# Mutating an antibody Fv against a DUF4325 domain

The binder covers a mixed surface of helices, strands and loops on its target, a DUF4325 domain-containing protein from Chromatiaceae. Hydrophobic side chains lie among charged ones across this patch. All structures and binding outcomes described here are computed predictions, and none has been measured in an experiment.

Target sequence: MNPTPERQLVPLQHAAERHFFGMRHAAVPERERIEGFLSEGFEVVIDFAGAAVTQSFVDELVGRLILEQGPGVLQRLVFKNCTDDTRAILRFVAADRLDQYLKNNTH

Starting Fv: VH: QVQLQQSGTELKKPGASVKISCKATGYDFTYDYLEWIKQRPGHGLEWIGEIDPEYSIANYNENFKGKATFTANTSSNTVYMQLSSLTSEDSAVYYCARPIDLSGLDYWGQGTLVTVSA VL: DIVMTQSQKFMSTSVGDRVSVTCKASQNVRRLVAWYQEKPGQSPKTLIYSATYRYSGVPDRFTGSASGTDFTLTITNVQSEDLAEYFCQQIFYSPTTFGGGTKLEIK

This is the structural model for those sequences.
Amino acid sequence: MNPTPERQLVPLQHAAERHFFGMRHAAVPERERIEGFLSEGFEVVIDFAGAAVTQSFVDELVGRLILEQGPGVLQRLVFKNCTDDTRAILRFVAADRLDQYLKNNTH
Amino acid sequence: QVQLQQSGTELKKPGASVKISCKATGYDFTYDYLEWIKQRPGHGLEWIGEIDPEYSIANYNENFKGKATFTANTSSNTVYMQLSSLTSEDSAVYYCARPIDLSGLDYWGQGTLVTVSA
Amino acid sequence: DIVMTQSQKFMSTSVGDRVSVTCKASQNVRRLVAWYQEKPGQSPKTLIYSATYRYSGVPDRFTGSASGTDFTLTITNVQSEDLAEYFCQQIFYSPTTFGGGTKLEIK
């Protein structure tokens, strides 16, 4: 019997509202919260409601997690309330960082 | 333990409709989309669409708009797919599945066989 | 829509052999490709995500590889329980699309 890991919610609405949309530095505190929960064994729900994000914001938030922790991190993340544009950005960022992770780890 | 339990086999006449259920246990299903997949012998797998059960917001494959309708009952952790105006082309096994974003589908229901014959 | 072509519909092999199931995308889907195993009487099970990474609990005799738009699932030391149909899926473009399947028979 394998228990399902508990999930922690990271709402993005206030981070995006306090900074210009698309600013990379606005993502850093949220990524650090996600990293903290992941290090404690949680899965993380990232709530994009009310957030119009850019590629640079998503790359700092999620792209860096993929690059630093590897593709297995995707199995511990849920991306909730994404617009079609946000989902497209997530796919693009994930594809780029998965390719980069593979290159970095063939040595 | 995550589990998706689907309703049983359906035998229908052309022109009828059918409603298939998918009950989620072992997780809070309101955080995840549930997806529906059609499998016919010789045709592989087709993505029908997805539903966010929390808000009952559905996205459909264009090929299934007007054919499939998704609904959810969050109090019973159950989603539904209704297929309308059944034809022999709708005879298939239908799966509900939970996605892992960007990675695929990690848990599948056991499948529901729908047979449409005169 | 992106077409995922599995040109071999049926393959036969023997226990202990090495077999490769191929899948070709009609255009660049990056590395966002999954592989599934459907054993007789069972629902599909995820084997590979991100083209090359094994899902938890999948034996290391299952290996994914990618070159451009060509994706391969390789099974080494084939076992009798590997009797199944194998499907690829691209996740980069909406709608997500699947290959037509390859049925692996064990002699």

Residues are numbered sequentially along each chain, not by an antibody scheme. VH faces the target's strand residues Arg7, Val45, Phe79 and Lys80, while VL lies over the helical stretches from Pro71 to Gln75 and from Arg91 to Leu102. Each mutant is built on and compared with the template, the best design so far, which at first is the starting Fv.

## Mutant 1: VH Y55W and VL F92H

VH Tyr55 grazes target Lys80 and Asn81, while VL Phe92 rests against target Arg91, Phe92 and Ala95. What happens when both rings are exchanged?

Result: The mutant ranks lower, and the template stays. VH Trp55 hydrogen-bonds to target Asn81, but VL His92 retains only target Arg91. The lost hydrophobic contact may outweigh the new bond, though the mutations are not tested separately.

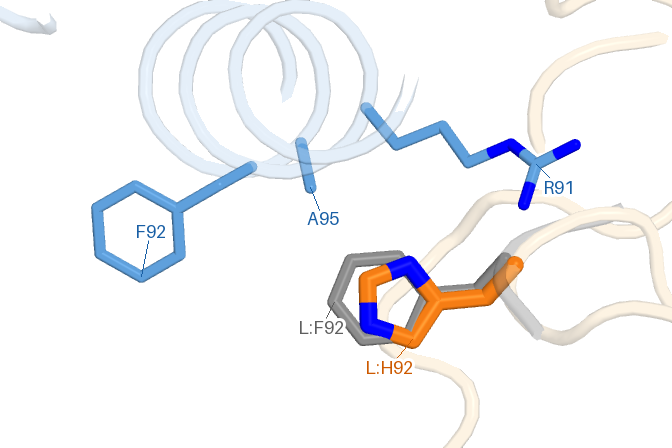
VL F92H beside target Arg91, Phe92 and Ala95, with the old side chain gray, the new one orange and target residues blue. Dashes in these pictures mark polar contacts in a single prediction; some don't hold up in repeat predictions, and the text doesn't count them.

## Mutant 2: VL Y93K

VL Tyr93, in CDR-L3, makes only glancing contact with target Arg91. How does lysine fare here?

Result: The predicted effect is negative, so the mutation is dropped. The lysine also just brushes Arg91, and elsewhere VH Tyr55 settles against target Asn81. Placing a positive charge near the arginine is a plausible cost.

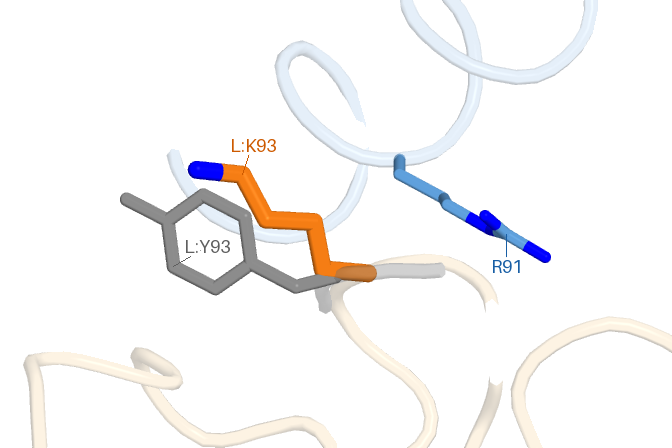
VL Y93K near target Arg91.

## Mutant 3: VH R98Q, VH I100T and VL S50W

VH Arg98 sits near the similarly charged target Arg7, VH Ile100 touches target Gln75, and VL Ser50 touches target Leu98. What does changing all three do?

Result: This mutant ranks far worse and is discarded. VH Gln98 skims Arg7, VH Thr100 keeps Gln75, and VL Trp50 reaches target Ile66, Pro71, Leu74, Ala94 and Leu98. Despite further gains elsewhere, VH Asp101 and VL Tyr49 lose their hydrogen bonds to the target backbone. The tryptophan may push its neighbors out of place, but no single mutation can be blamed.

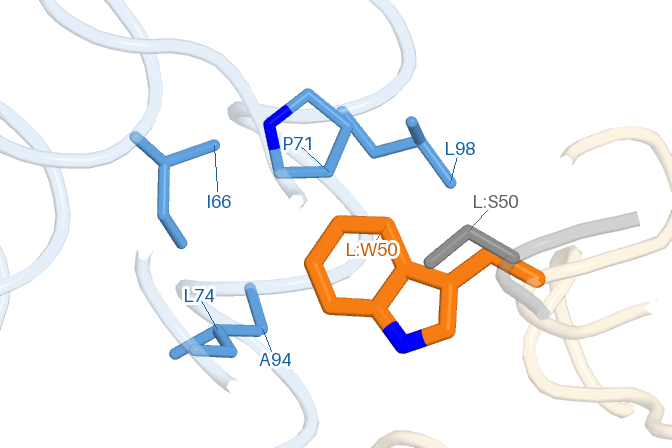
VL S50W among target Ile66, Pro71, Leu74, Ala94 and Leu98.

## Mutant 4: VH S103Y and VL L32W

VH Ser103, in CDR-H3, lightly touches target Leu74, and VL Leu32 lies against target Arg91. How do large aromatic residues fare at these positions?

Result: The Fv is predicted to bind far worse, and neither mutation is kept. It can no longer be placed reliably on the target, so there are no new contacts to interpret. Crowding is one possible cause.

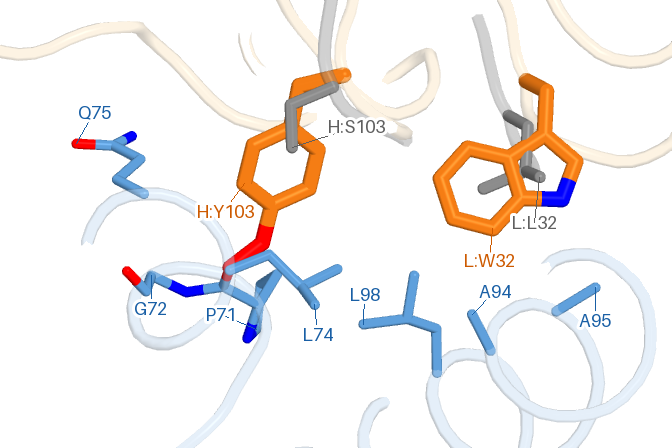
VL L32W and VH S103Y with target residues including Pro71, Leu74, Gln75, Ala95 and Leu98.

## Mutant 5: VH I100H, VL R30F and VL Y53M

VH Ile100 contacts target Gln75, and VL Tyr53 contacts target Pro71. VL Arg30 touches target Ala95 and forms salt bridges with Asp96 and Asp99. What follows from replacing them together?

Result: The predicted effect is strongly negative, leaving the template unchanged. The binding geometry becomes uncertain. Phenylalanine cannot form the arginine's salt bridges, which may matter, but either accompanying mutation could also contribute.

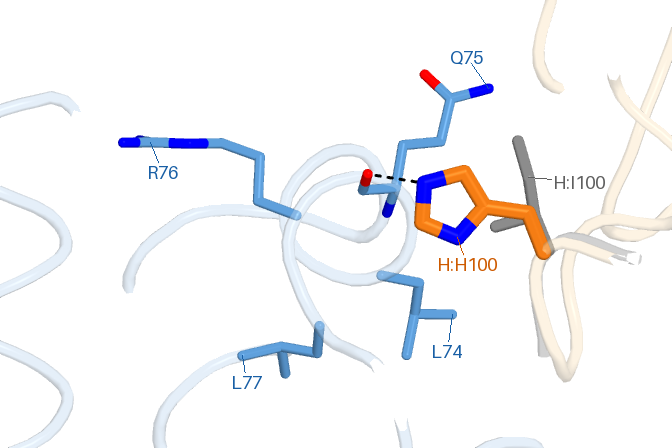
VH I100H beside target Leu74, Gln75, Arg76 and Leu77.

## Mutant 6: VH S103Y

VH Ser103 only just reaches target Leu74. What does tyrosine do here on its own?

Result: The mutant ranks far lower and is set aside. The tyrosine contacts target Pro71, Leu74 and Gln75 and hydrogen-bonds to the Pro71 backbone. However, VH Leu102 loses target Phe79, and VL Tyr49 loses both its contact with target Gln75 and its bond to the Gly72 backbone. The ring seems to make room for itself at its neighbors' expense.

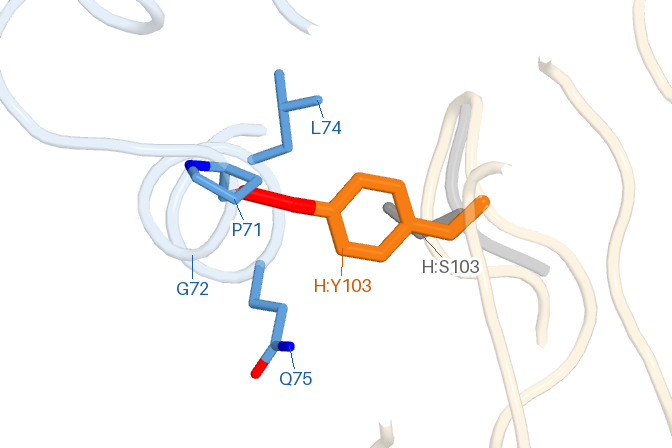
VH S103Y with target Pro71, Gly72, Leu74 and Gln75.

## Mutant 7: VH S103N

Asparagine is polar like VH Ser103 but somewhat longer. How does it fare at the edge of target Leu74?

Result: The mutation is predicted to be strongly deleterious and is not kept. No dependable arrangement of the complex emerges, so contacts cannot explain the drop. Together with the tyrosine result, it suggests little room for a longer side chain.

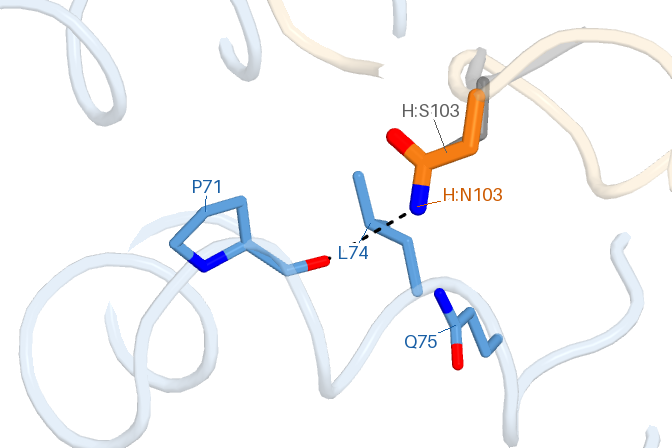
VH S103N near target Pro71, Leu74 and Gln75.

## Mutant 8: VL R31L

VL Arg31, in CDR-L1, forms a salt bridge with target Asp99 and leans on target Leu102. What happens when leucine takes its place?

Result: The mutant ranks higher and becomes the template. VL Leu31 nestles against target Leu98 and Leu102, and neighboring VL Leu32 gains contact with target Ala95. Matching the helix's leucines with a hydrophobic side chain appears to be worth more than the salt bridge, perhaps because surface charges already interact well with water.

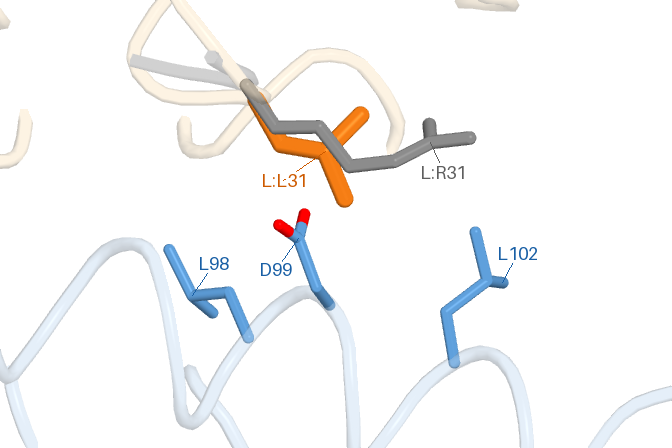
VL R31L beside target Leu98, Asp99 and Leu102.

## Mutant 9: VH S103T and VL Y55A

In this template, VH Ser103 hydrogen-bonds to target Gln75, and VL Tyr55 lies against the same residue. What comes of adding a methyl group to one and removing the other's ring?

Result: The pair is predicted to be neutral, so the template stays. VH Thr103 keeps the hydrogen bond and contacts target Leu74, while VL Ala55 has no consistent partner. The two effects could each be small, or they could cancel.

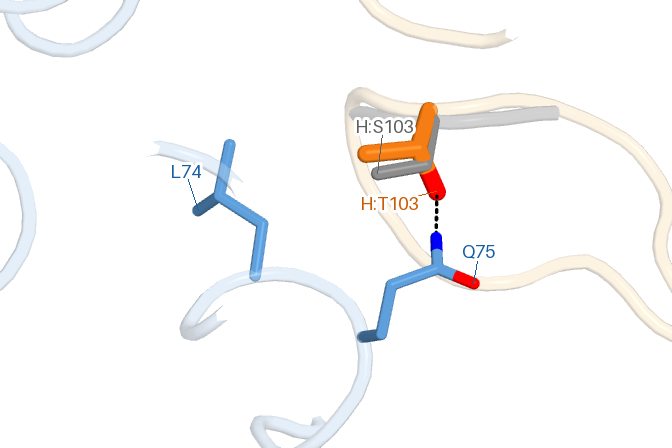
VH S103T with target Leu74 and Gln75.

## Mutant 10: VH S103W and VL Y53L

VH Ser103 bonds to target Gln75, and VL Tyr53, in CDR-L2, covers target Pro71. How do tryptophan and leucine compare?

Result: The mutant ranks far worse and is dropped. Its position on the target is too uncertain to assign contacts. Tryptophan would fit the pattern of longer side chains faring poorly at VH 103, although the VL mutation may share responsibility.

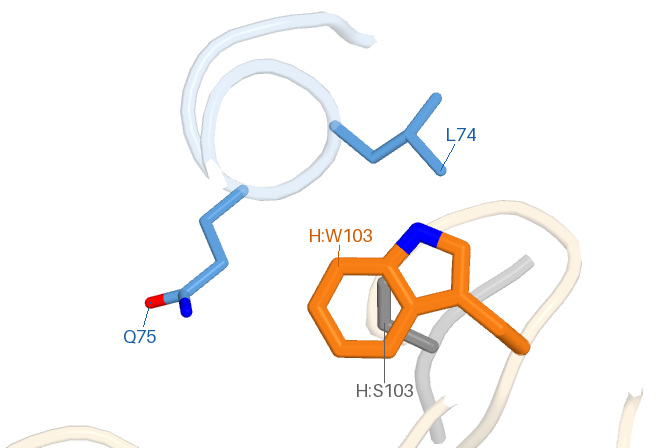
VH S103W near target Leu74 and Gln75.

## Mutant 11: VH D101M and VL S94Y

VH Asp101 touches target Phe79 and hydrogen-bonds to its backbone, while VL Ser94 grazes target Arg91. What do larger, less polar residues do here?

Result: The ranking is about the same, and neither mutation is carried forward. VH Met101 contacts target Phe79 and Arg87, and VL Tyr94 bonds to Arg87 and lies along Arg91. These gains may be offset by the loss of the backbone bond and of VL Leu32's contacts with target Arg91 and Ala95.

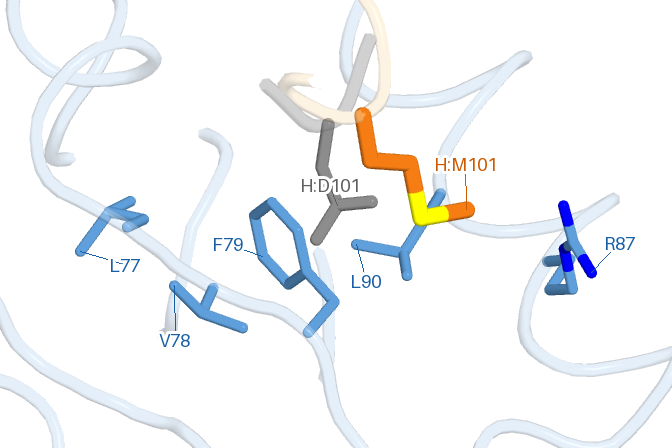
VH D101M among target Leu77, Val78, Phe79, Arg87 and Leu90.

## Mutant 12: VL Y55A

VL Tyr55 rests on target Gln75. What happens when trimming it to alanine is the only change?

Result: The predicted effect is neutral, and the template stands. Alanine makes no lasting target contact, so the ring appears dispensable. This also suggests that VH S103T is roughly neutral in mutant 9.

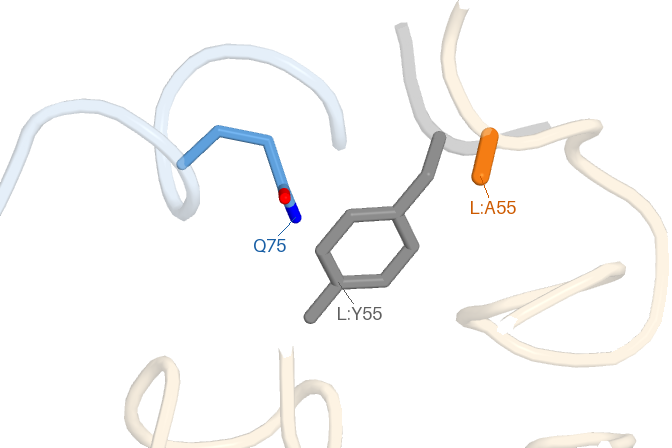
VL Y55A near target Gln75.

## Mutant 13: VH D32Q

VH Asp32, in CDR-H1, forms a salt bridge with target Arg7. How does uncharged glutamine compare?

Result: The mutant ranks about level with the template and is not adopted. VH Gln32 hydrogen-bonds to Arg7 and touches target Val78, while VL Leu31 loses target Leu102. A neutral polar partner seems able to stand in for the charge.

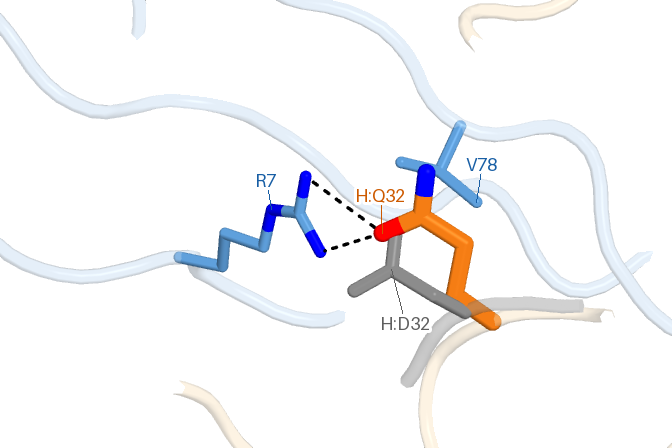
VH D32Q with target Arg7 and Val78.

## Mutant 14: VH L34I

VH Leu34 belongs to CDR-H1 but makes no persistent contact with the target. What does its isomer do?

Result: Predicted binding is essentially unchanged, so leucine stays. Isoleucine does not engage the target either, which probably explains why this conservative swap matters little.

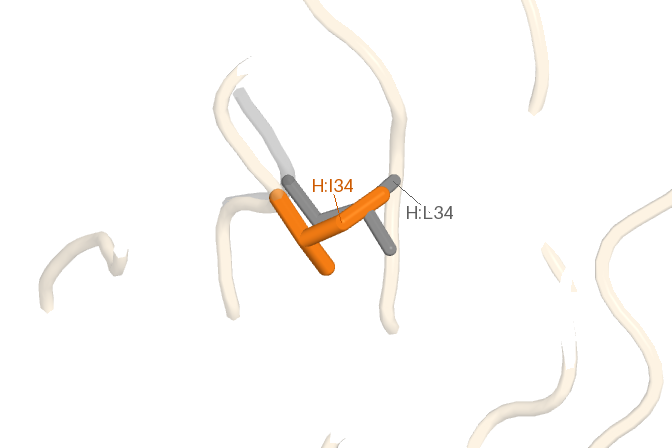
VH L34I, with no target residue close enough to be drawn.

## Mutant 15: VH Y33R, VH I100N and VL Y55R

VH Tyr33 hydrogen-bonds to the backbone of target Asn81, while VH Ile100 and VL Tyr55 both contact target Gln75. What follows when all three become more polar?

Result: The mutant is predicted to bind better, and all three mutations enter the template. VH Asn100 stays against Gln75 and adds a hydrogen bond to its backbone. VL Arg55 only skims Gln75, and VH Arg33 gives up the Asn81 bond and sits near the positive target Arg87. The new backbone bond is the most plausible gain, but no mutant isolates it, and the contacts show no clear benefit from either arginine.

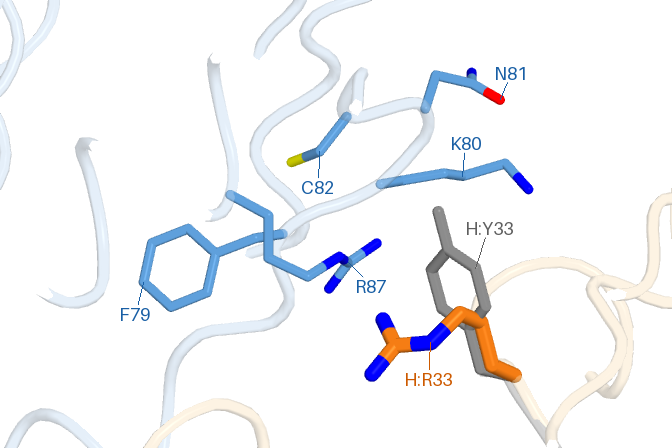
VH Y33R beside target Phe79, Lys80, Asn81, Cys82 and Arg87.

## Mutant 16: VH D101L and VH S103T

VH Asp101 now forms a salt bridge with target Arg87, besides touching Phe79 and bonding to its backbone. VH Ser103 bonds to target Gln75. What does a more hydrophobic CDR-H3 do?

Result: The predicted effect is positive, making this mutant the template. VH Leu101 fits against target Phe79, Arg87 and Leu90, and its backbone hydrogen-bonds to target Arg91. VH Thr103 contacts target Leu74 but lacks the Gln75 bond. Burying nonpolar surface probably repays the lost polar interactions. Threonine's earlier apparent neutrality points toward leucine, but the template has since changed, and methionine at VH 101 brings no net gain in mutant 11, so the credit remains with the pair.

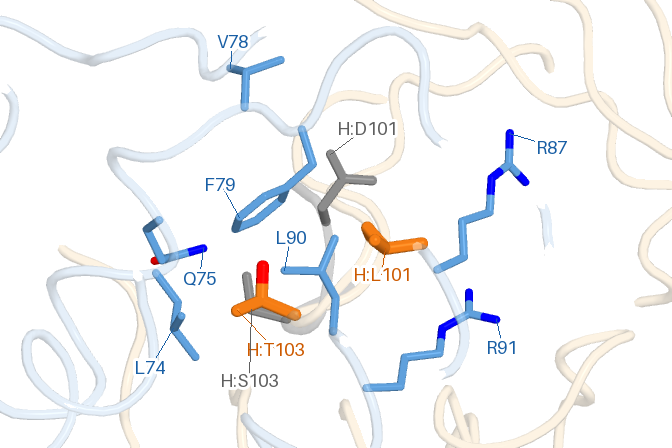
VH D101L and VH S103T with target residues including Leu74, Gln75, Phe79, Arg87, Leu90 and Arg91.

## Mutant 17: VH Y31H

VH Tyr31 lies against Val45 on a target strand. How does a smaller, more polar ring fare?

Result: The mutation is predicted to be neutral and is left out. Histidine keeps Val45 and adds target Arg7, but VH Asp52 loses its salt bridge to target Lys80, and VL Arg30 sits less snugly on target Asp96. Gains and losses may balance.

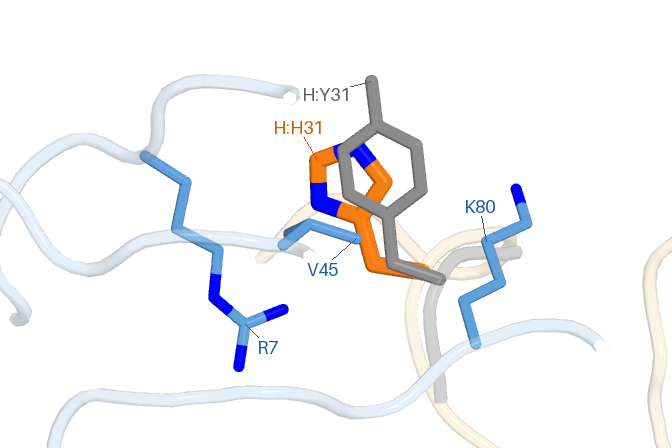
VH Y31H near target Arg7, Val45 and Lys80.

## Mutant 18: VH D32Q and VL R55A

VH Asp32 pairs with target Arg7, and VL Arg55 makes marginal contact with target Gln75. What happens when both binder charges are removed?

Result: The mutant ranks about the same, and the template is retained. VH Gln32 again bonds to Arg7 and touches target Val78, while VL Ala55 remains marginal. VH Thr30 and VH Asp52 lose their polar links to target Lys80, suggesting some tolerance in this part of the interface.

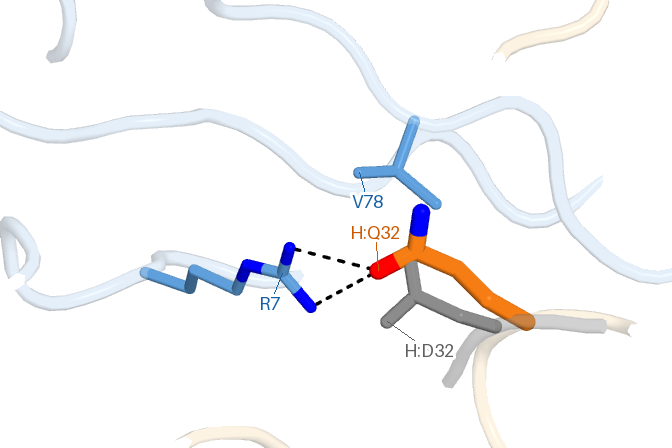
VH D32Q beside target Arg7 and Val78.

## The final design

The best design overall is mutant 16, which ranks far higher than the starting Fv and has a confidently predicted interface. It carries VH Y33R, I100N, D101L and S103T, together with VL R31L and Y55R.

Final Fv: VH: QVQLQQSGTELKKPGASVKISCKATGYDFTYDRLEWIKQRPGHGLEWIGEIDPEYSIANYNENFKGKATFTANTSSNTVYMQLSSLTSEDSAVYYCARPNLLTGLDYWGQGTLVTVSA VL: DIVMTQSQKFMSTSVGDRVSVTCKASQNVRLLVAWYQEKPGQSPKTLIYSATYRRSGVPDRFTGSASGTDFTLTITNVQSEDLAEYFCQQIFYSPTTFGGGTKLEIK

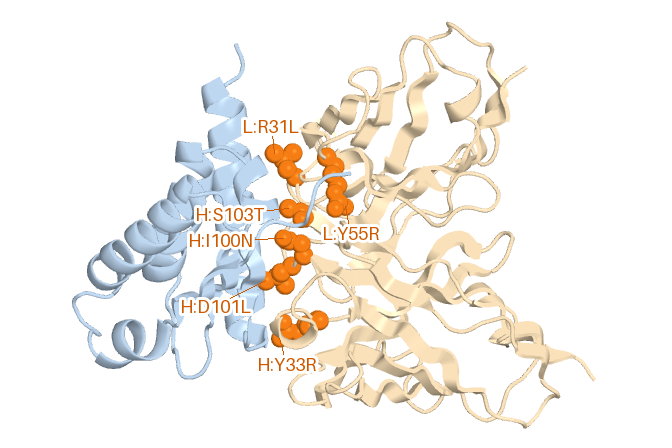
The whole final complex, with the target pale blue, the binder pale orange and side chains that differ from the start shown as orange spheres.

## What this target wants from a binder

The predictions favor a hydrophobic CDR-H3 center, with VH Leu101 and Leu102 together covering target Leu74, Phe79, Leu90 and Ala94. Beside them, the favored design has a polar VH Asn100, which in the final complex bonds to the backbone of target Leu74 and Leu77, and a short side chain at VH 103, where serine or threonine fits.

Along the helices, the predictions prefer leucine to arginine at VL 31, facing target Leu98 and Leu102. The favored design also keeps aromatic VL Tyr49 and Tyr53 over target Pro71, and VL Phe92 over target Arg91 and Ala95. Salt bridges join VL Arg30 to target Asp96 and Asp99, VH Glu50 to target Arg87, and VH Asp52 and Glu54 to target Lys80, although none of these binder residues is mutated alone. VH 31, 32 and 34 and VL 55 tolerate the replacements tried.

The predictions argue against side chains longer than threonine at VH 103 and against lysine at VL 93. Tryptophan at VL 32 or VL 50 is also suspect, though each appears only alongside other mutations. In general, they disfavor added bulk that wins new contacts by disturbing neighboring ones, especially hydrogen bonds to the target backbone.